# Antibody variants against a Pseudomonadota cupin domain

The surface covered by this antibody Fv spanned β-strands and adjoining loops, where acidic and basic side chains lay among hydrophobic patches. It belonged to an (S)-ureidoglycine aminohydrolase cupin domain-containing protein from Pseudomonadota.

Target sequence: MQPIHFKLEGDAQFGEAKPLGKPVGVPIAQARLALNEEVPQADIGFWECTVGSFEREIMQAEYSYFLKGAGRFTPVGGETIEFKAGDSMYFSANTHGVWEVDEPVCKTYVIFKDSAQ

Starting Fv: VH: EVQLVQSGAEVKKPGASVKVSCKASGYTFKRDYIHWVRQAPGQGLEWIGGIRLSGGGTKYRQKFQGRVTMTADTSTSTVYMELSSLRSEDTAVYYCARGLVIGSPSSSGFGFDVWGQGTLVTVSS VL: DVQVTQSPSSLSASVGDRVTITCRSSQSNGGGYRRVKISWYLHKPGKAPQLLIYEDVIRDSGVPDRFSGSGSGTDFTLTISSLQPEDFATYYCMQNYRLLQTFGQGTKVEIK

Modelled complex:
């Protein structure tokens, strides 16, 4: 079984950037993906996001490791979590909250597929 | 600048197959989905299915399962949709459209921002 | 497949009117964690559909700010705050549910 080699090398590997979620004020953060691969139980890839704040519903459980950037995530009804490059985070399915990106983020992610039904 | 260009109109008999092409230009053909949508005369829009350009994974509306096949040729930046066992009710304009992936791929049906010009397929005796 | 019901099926309006179109998702799986995302399209005869709104609320690039989307859960709304002559068209919502797409029936907006 050949492993999948994720080697992030530059800007050309990313798709088109667009806003996501519900923006909160200005500037409006833009996000894009690179090297996204579907494997049996998960989607794996890289996500970039520019400076800005937005509400986001994280529909499926996700593990992320931050390669670059800094900011905060405040879950609804929970305490604000500050993050920076070198941190990781786990989000359970249906996590709702506000992202505040202070420095442009790059993270690698594993998004766990739900059992359908 | 980003364009999806589809093959020309087709006239087919019941029971035949049709294969419509959708060629991307001005666009890096790797991570997004290409979707197929049709509109029969006097009807609304109907999603048929989509193909992920990287890896070739497909999702089809259940109604078309078993009759539709979508393929991609990354060397020519072209997606194909083949519909078999044609009936008169398959007469429609068929569109391809780009579905961007900007968040989680599992939550990313984010809308179809670029559309092909449409291909009329007529099925008649 | 999850059903999507759009209303009204048609409406008549004048330039300058505020227009509201609704889109309701039916769910076959009660109590699940599954959420839908809605996009909105404008479609004129002889032309390809045009994306207006994605992720329920985000206007696509170049779409005028008179168009807005709102809603959550199963109920979603497209609002045109001041209808313009170029806005007479058929509008569709489209639901994304686990990469399966479903269009509403359409709403034809006609000049009064």
């Amino acid at each position: 079984m050949q492993p999948i080699h994720f080697k992030l090398e530059g800007d050309a590997q990313f798709g088109e950037a667009k806003p996501l979620g519900k923006p909160v004020g200005v500037p409006i953060a833009q996000a894009r993906l690179a090297l996204n691969e579907e494997v049996p139980q998960a989607d794996i890839g890289f996500w970039e996001c520019t400076v800005g704040s937005f509400e986001r519903e994280i529909m499926q459980a996700e593990y992320s490791y931050f390669l670059k950037g800094a900011g905060r995530f405040t879950p609804v009804g929970g305490e604000t979590i500050e993050f920076k490059a070198g941190d990781s985070m786990y989000f359970s399915a249906n996590t709702h909250g506000v992202w505040e990106v202070d420095e442009p983020v790059c993270k690698t992610y594993v998004i766990f597929k739900d059992s359908a039904q | 600048e980003v364009q999806l260009v589809q093959s020309g109109a087709e006239v087919k008999k019941p029971g035949a197959s049709v294969k419509v092409s959708c060629k991307a230009s001005g666009y890096t053909f790797k991570r997004d989905y290409i979707h197929w949508v049709r509109q029969a005369p006097g009807q609304g829009l109907e999603w048929i299915g989509g193909i992920r350009l990287s890896g070739g994974g497909t999702k089809y509306r259940q109604k078309f399962q078993g009759r539709v096949t979508m393929t991609a040729d990354t060397s020519t930046s072209t997606v194909y949709m083949e519909l078999s066992s044609l009936r008169s009710e398959d007469t429609a304009v068929y569109y391809c459209a780009r579905g961007l992936v900007i968040g989680s791929p599992s939550s990313s049906g984010f809308g179809f921002d670029v559309w092909g010009q449409g291909t009329l397929v007529t099925v008649s005796s | 497949d999850v059903q999507v019901t759009q209303s009204p099926s048609s409406l008549s309006a004048s330039v300058g009117d505020r227009v509201t179109i609704t889109c309701r998702s039916s769910q076959s799986n009660g109590g699940g964690y599954r959420r839908v995302k809605i996009s909105w399209y404008l479609h004129k005869p002889g032309k390809a559909p045009q994306l207006l709104i994605y992720e329920d609320v985000i206007r696509d690039s170049g779409v005028p700010d008179r168009f807005s989307g709102s809603g959550s859960g199963t109920d979603f709304t497209l609002t045109i705050s001041s209808l313009q002559p170029e806005d007479f068209a058929t509008y569709y919502c489209m639901q994304n549910y686990r990469l399966l797409q479903t269009f509403g029936q359409g709403t034809k907006v006609e000049i009064k």

Every structure was predicted, and every statement about binding was inferred from those models without measurement. Antibody residues are marked HC (heavy chain) or LC (light chain), unmarked residues belong to the target, and numbering is sequential along each chain. Each mutant was built on and compared with the incumbent, the best design so far. Its replacements were carried forward only if it ranked higher.

## 1. LC 33 and 35

Replacing LC tyrosine 33 and LC arginine 35 with histidine left the ranking about level, and the starting design remained the incumbent. In CDR-L1, LC Tyr33 had rested against Asn94, while LC Arg35 had formed a salt bridge with Glu57 and a hydrogen bond with His96. LC His33 only grazed the target, but LC His35 hydrogen-bonded to Glu57, perhaps offsetting the lost charge pair.

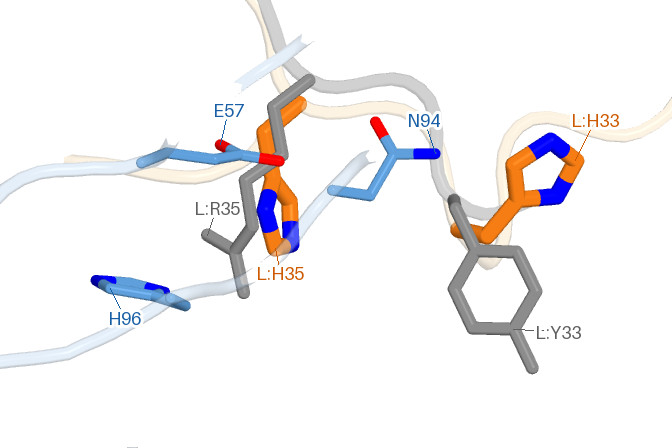
LC tyrosine 33 and LC arginine 35 to histidine, with old side chains gray, new ones orange, and target Glu57, Asn94 and His96 blue. Only one of the repeated predictions is pictured each time, with dashes for its possible hydrogen bonds; the description keeps to bonds found in a majority of the models.

## 2. HC 52 and 98, LC 37

HC arginine 52 to tyrosine, HC arginine 98 to histidine and LC lysine 37 to alanine gave a large predicted loss. The original residues had formed salt bridges with Glu38, Glu16 and Glu57, respectively. The mutant could not be placed reliably, plausibly because these acidic sites had lost their positive partners together.

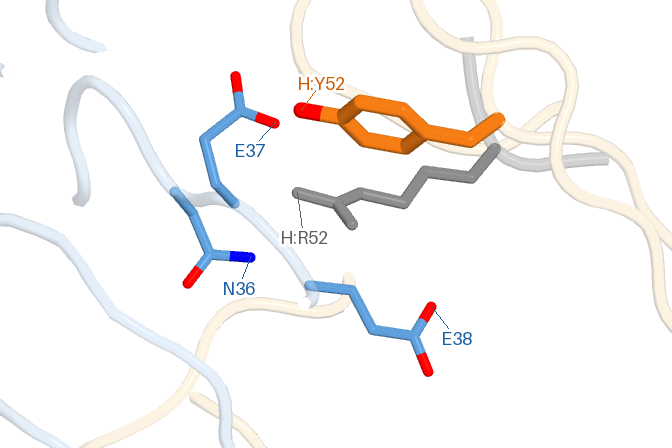
HC arginine 52 to tyrosine, overlaid on the incumbent's pose near Asn36, Glu37 and Glu38.

## 3. HC 54 and 98, LC 60

With HC serine 54 to arginine, HC arginine 98 to glutamine and LC aspartate 60 to leucine, the mutant ranked far lower. HC Ser54 had merely brushed Glu37, whereas HC Arg98 and LC Asp60 had paired with Glu16 and Lys18. Removing those complementary charges was a likely cause, although the new pose was too uncertain to interpret.

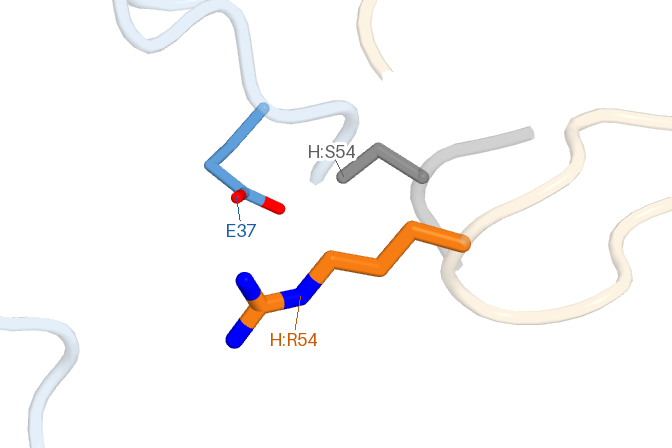
HC serine 54 to arginine, overlaid on the incumbent's pose beside Glu37.

## 4. HC 57, 99 and 107

The mutant combining HC glycine 57 to threonine, HC glycine 99 to glutamine and HC serine 107 to phenylalanine ranked higher and became the incumbent. HC Phe107 lay against Met59 as the serine had, offering more nonpolar surface. HC Thr57 just reached Glu38, and HC Gln99 made no lasting contact. Better packing or stiffer loops may have helped, but no replacement was isolated.

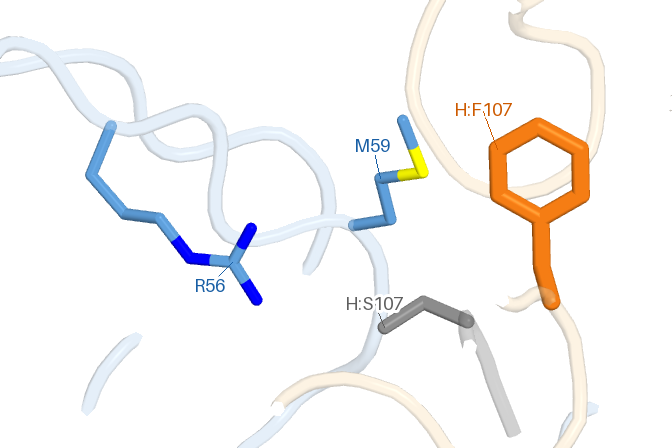
HC serine 107 to phenylalanine, with Arg56 and Met59.

## 5. HC 57 and 105, LC 32

HC threonine 57 to serine, HC proline 105 to glycine and LC glycine 32 to phenylalanine were together expected to reduce affinity. HC Pro105 had packed against Asp43 and Ile111, whereas glycine only skimmed Gln60 and may have loosened CDR-H3. The other two positions made little contact before or after. LC Arg35 also lost its salt bridge with Glu57.

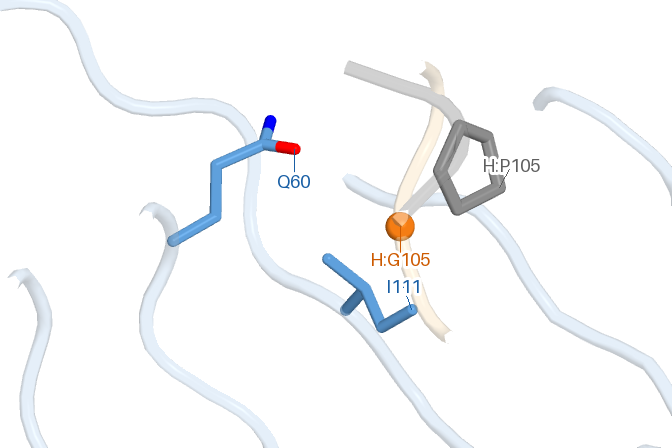
HC proline 105 to glycine, with Gln60 and Ile111.

## 6. HC 57 and 113, LC 54

Changing HC threonine 57 to tyrosine, HC aspartate 113 to tyrosine and LC tyrosine 54 to methionine was predicted to destabilize the complex severely. HC Thr57 had been peripheral, but HC Asp113 had paired with Lys18, and the framework residue LC Tyr54 had hydrogen-bonded to the Pro19 backbone. The charge and hydroxyl behind those bonds were removed, and no dependable pose emerged.

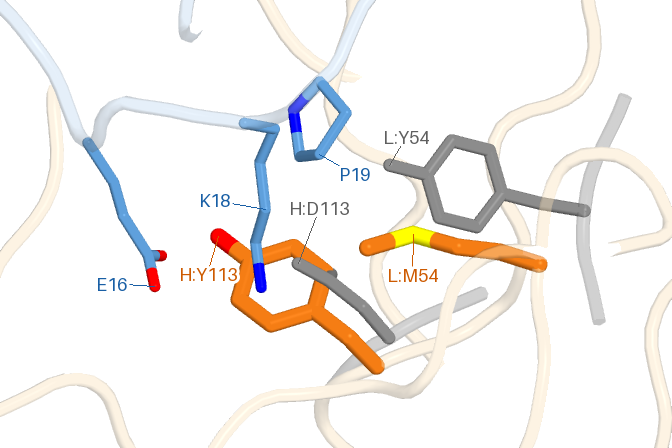
HC aspartate 113 to tyrosine and LC tyrosine 54 to methionine, with Glu16, Lys18 and Pro19.

## 7. HC 102, LC 33

HC isoleucine 102 to arginine, paired with LC tyrosine 33 to lysine, came out far behind in the prediction. The isoleucine had nestled among Lys18, Leu20 and Ala31. In a shifted pose, the arginine instead lay along Arg32 and bonded to the Glu16 and Ala31 backbones. LC Lys33 lost the tyrosine's contacts, by then with Asp114 and Ala116. New hydrogen bonds apparently could not make up for the lost packing.

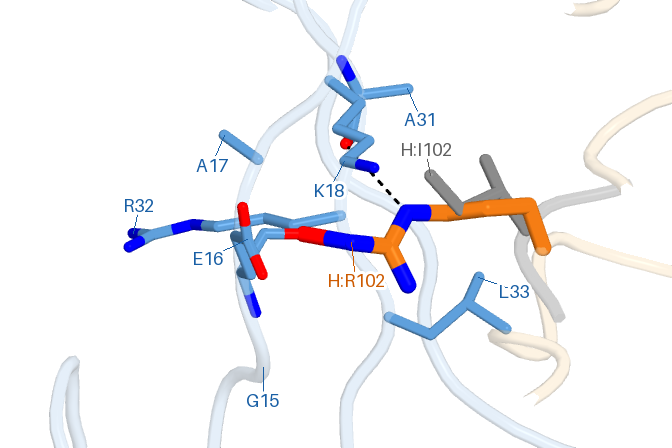
HC isoleucine 102 to arginine, with Glu16, Lys18, Ala31 and Arg32.

## 8. HC 102 and 104, LC 33

A mutant carrying HC isoleucine 102 to tyrosine, HC serine 104 to tyrosine and LC tyrosine 33 to phenylalanine ranked much lower. HC Tyr102 kept only the Leu20 contact, and HC Tyr104 traded a hydrogen bond with Gln60 for packing against Leu20, Arg56 and Ile111. LC Phe33 scarcely reached Asn94. The pose moved, suggesting that the two rings crowded CDR-H3.

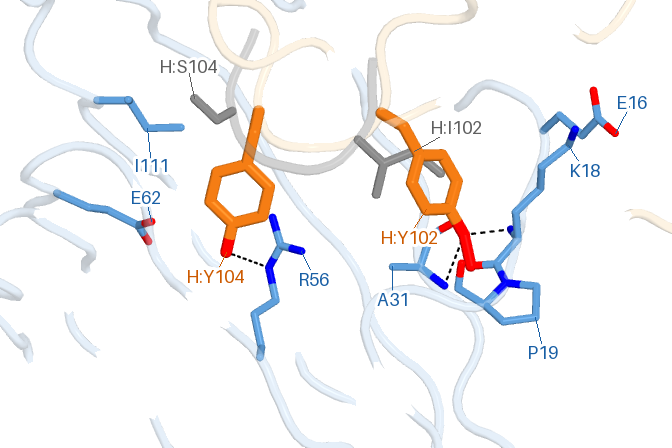
HC isoleucine 102 and HC serine 104 to tyrosine, with Lys18, Ala31, Arg56 and Ile111.

## 9. HC 107, LC 33

HC phenylalanine 107 to aspartate and LC tyrosine 33 to phenylalanine produced a large predicted gain and a new incumbent. As the pose shifted, LC Phe33 exchanged the tyrosine's partners for packing and a backbone hydrogen bond with His96. HC Asp107 kept the Met59 contact despite the like charge of nearby Glu57. New hydrogen bonds joined HC Arg31 to Asn36, HC Ser54 to Glu38 and HC Ser104 to the Met59 backbone, so the gain may have reflected better overall seating.

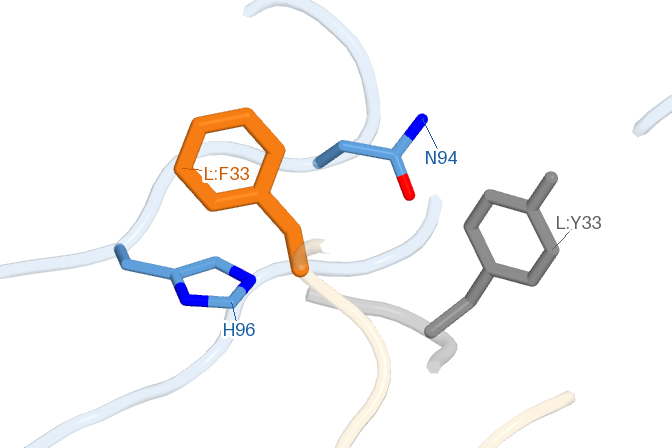
LC tyrosine 33 to phenylalanine, with Asn94 and His96.

## 10. LC 33 and 37

LC phenylalanine 33 to threonine and LC lysine 37 to serine lowered the ranking. The old residues had engaged His96 and Glu57, respectively, and neither smaller side chain held a steady contact. Neighbouring LC Arg34 and LC Arg35 also lost packing, consistent with a looser CDR-L1.

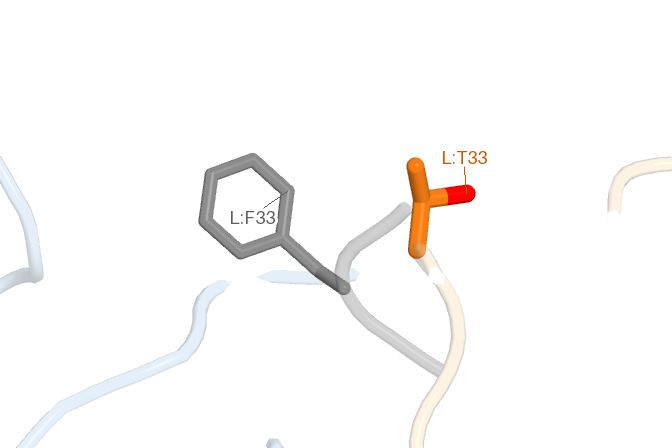
LC phenylalanine 33 to threonine, with the old binder overlaid on the new pose.

## 11. HC 31, LC 35

Together, HC arginine 31 to lysine and LC arginine 35 to asparagine were expected to reduce affinity sharply. HC Lys31 gained a salt bridge with Glu37 but left Leu33, while LC Asn35 held Glu57 by a hydrogen bond in place of a salt bridge. Since histidine had been tolerated at LC 35 in mutant 1, losses elsewhere, including the HC Ser54 and HC Ser104 hydrogen bonds, may have mattered more.

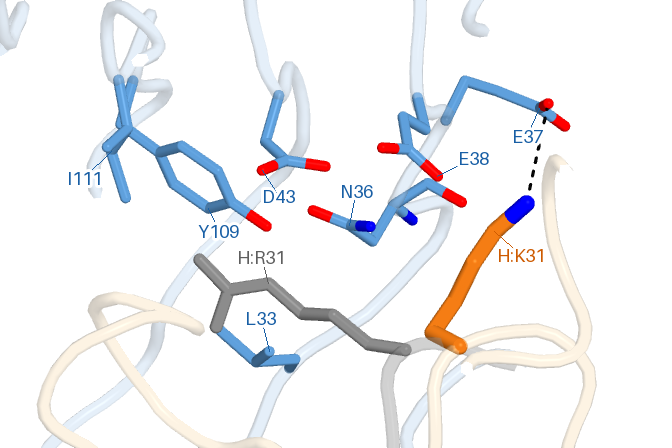
HC arginine 31 to lysine, with Leu33, Asn36 and Glu37.

## 12. HC 106 and 113, LC 60

HC serine 106 to threonine, HC aspartate 113 to lysine and LC aspartate 60 to glycine put the mutant far behind in the prediction. HC Ser106 had hydrogen-bonded to Gln60, and both aspartates had paired with Lys18. Removing one negative charge and reversing the other probably disfavored that lysine, though no trustworthy pose was available to confirm it.

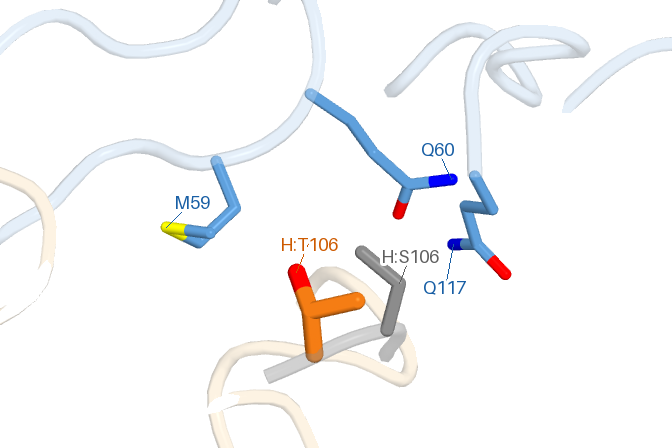
HC serine 106 to threonine, with Met59, Gln60 and Gln117.

## 13. HC 31, LC 33

HC arginine 31 to tryptophan and LC phenylalanine 33 to glycine were predicted to stabilize the complex, and both entered the incumbent. The tryptophan gave up a hydrogen bond with Asn36 but spread its broad ring across Leu33, Ala34, Leu35 and Asn36. LC Gly33 kept the backbone hydrogen bond with His96, which needed no side chain. HC Thr57 also gained a hydrogen bond to Glu38, and LC Arg34 one to the Met59 backbone.

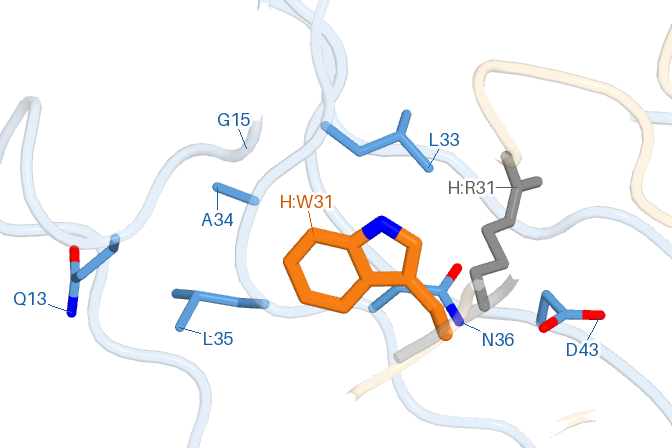
HC arginine 31 to tryptophan, with Leu33, Ala34, Leu35 and Asn36.

## 14. HC 107, LC 34

HC aspartate 107 to leucine with LC arginine 34 to methionine brought a predicted loss. LC Arg34 had hydrogen-bonded to Asn94 and the Met59 backbone and formed a salt bridge with Asp114, none of which methionine reproduced. Both new side chains only brushed Met59, and HC Ser106 lost part of its hold on Gln60.

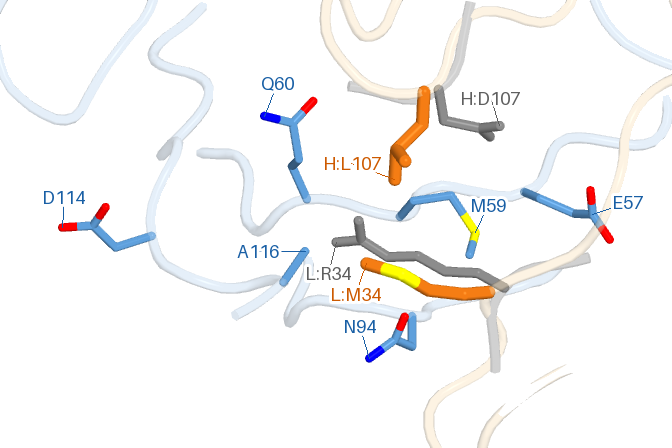
LC arginine 34 to methionine and HC aspartate 107 to leucine, with Met59, Gln60, Asn94 and Asp114.

## 15. HC 100, LC 54

After HC leucine 100 to glutamate and LC tyrosine 54 to tryptophan, the design ranked far lower. The glutamate added a salt bridge to the leucine's packing against Lys18, but it sat near Glu16, which lost its pairing with HC Arg98. LC Trp54 lost the hydrogen bond to the Pro19 backbone. Together they appeared to disrupt the polar network along this target loop.

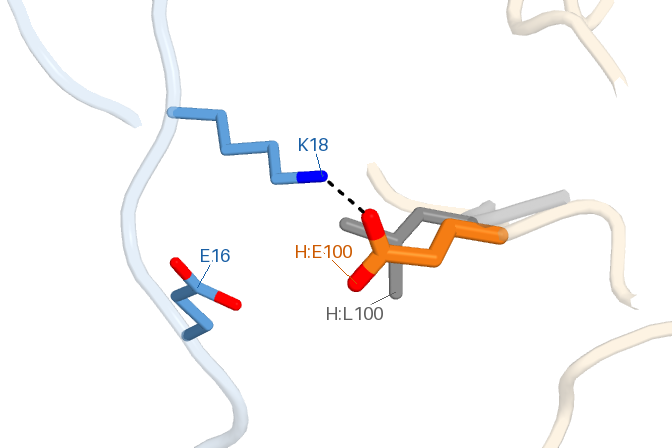
HC leucine 100 to glutamate, with Glu16 and Lys18.

## 16. HC 103 and 105

HC glycine 103 to aspartate and HC proline 105 to alanine were predicted to destabilize the complex greatly. Where glycine had made only glancing contacts, HC Asp103 paired with Arg56 but also approached Glu62. HC Ala105 lost the proline's packing against Asp43 and Ile111. Repulsion and a reshaped loop may have outweighed the new salt bridge.

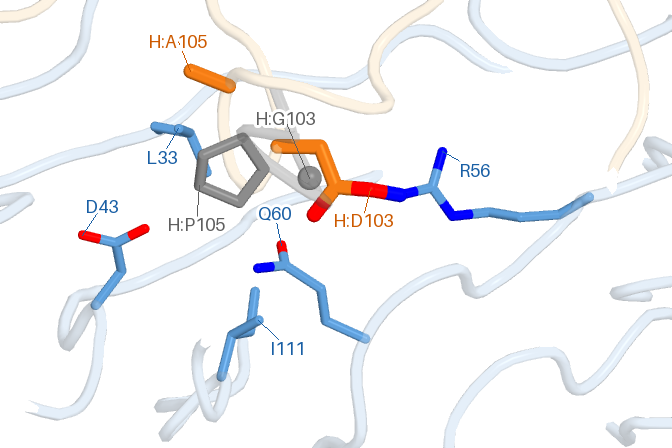
HC glycine 103 to aspartate and HC proline 105 to alanine, with Asp43, Arg56 and Ile111.

## 17. HC 31 and 105, LC 34

Combining HC tryptophan 31 to arginine, HC proline 105 to tryptophan and LC arginine 34 to glycine led to a large predicted loss. HC Arg31 paired with Asp43 but left Ala34 and Leu35, HC Trp105 found no stable contact, and LC Gly34 lost the arginine's polar bonds. Any of these could have contributed.

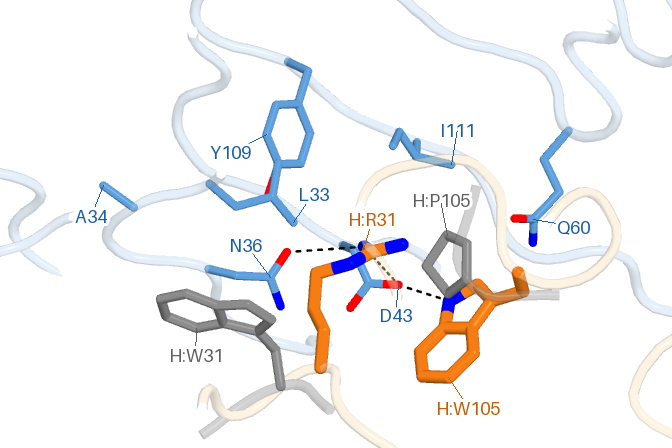
HC tryptophan 31 to arginine and HC proline 105 to tryptophan, with Leu33, Asn36, Asp43 and Ile111.

## What the predictions favored

Mutant 13 was the best design and ranked far above the start. It carried HC Trp31, HC Thr57, HC Gln99, HC Asp107 and LC Gly33, and its interface was predicted with confidence.

Final Fv: VH: EVQLVQSGAEVKKPGASVKVSCKASGYTFKWDYIHWVRQAPGQGLEWIGGIRLSGGTTKYRQKFQGRVTMTADTSTSTVYMELSSLRSEDTAVYYCARQLVIGSPSDSGFGFDVWGQGTLVTVSS VL: DVQVTQSPSSLSASVGDRVTITCRSSQSNGGGGRRVKISWYLHKPGKAPQLLIYEDVIRDSGVPDRFSGSGSGTDFTLTISSLQPEDFATYYCMQNYRLLQTFGQGTKVEIK

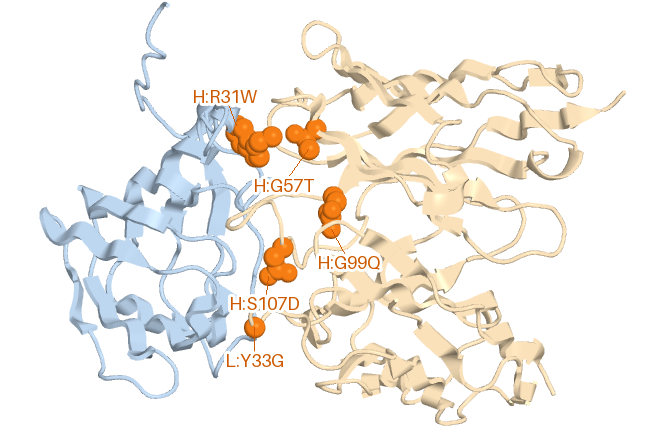
The final complex, with the target pale blue, the binder pale orange and side chains that differ from the start as orange spheres.

Because replacements always came in groups, preferences at single positions remained inferences. For packing, the predictions favored a broad aromatic at HC 31 and nonpolar HC Leu100, HC Ile102 and HC Pro105 in CDR-H3. Small hydroxyl side chains suited HC 54 and HC 57 beside Glu38, and HC 106 beside Gln60, while LC Tyr54 bonded to the Pro19 backbone. The favored charge pairs were HC Arg52 with Glu38 and Asp43, HC Arg98 with Glu16, LC Arg34 with Asp114, and LC Asp60 with Lys18. LC 33 and HC 107 accepted very different residues.

The predictions disfavored removing several charge partners at once, replacing HC Pro105, putting bulky or charged residues at HC 102, and adding acids at HC 100 or HC 103, where a new salt bridge came with a neighbouring like charge.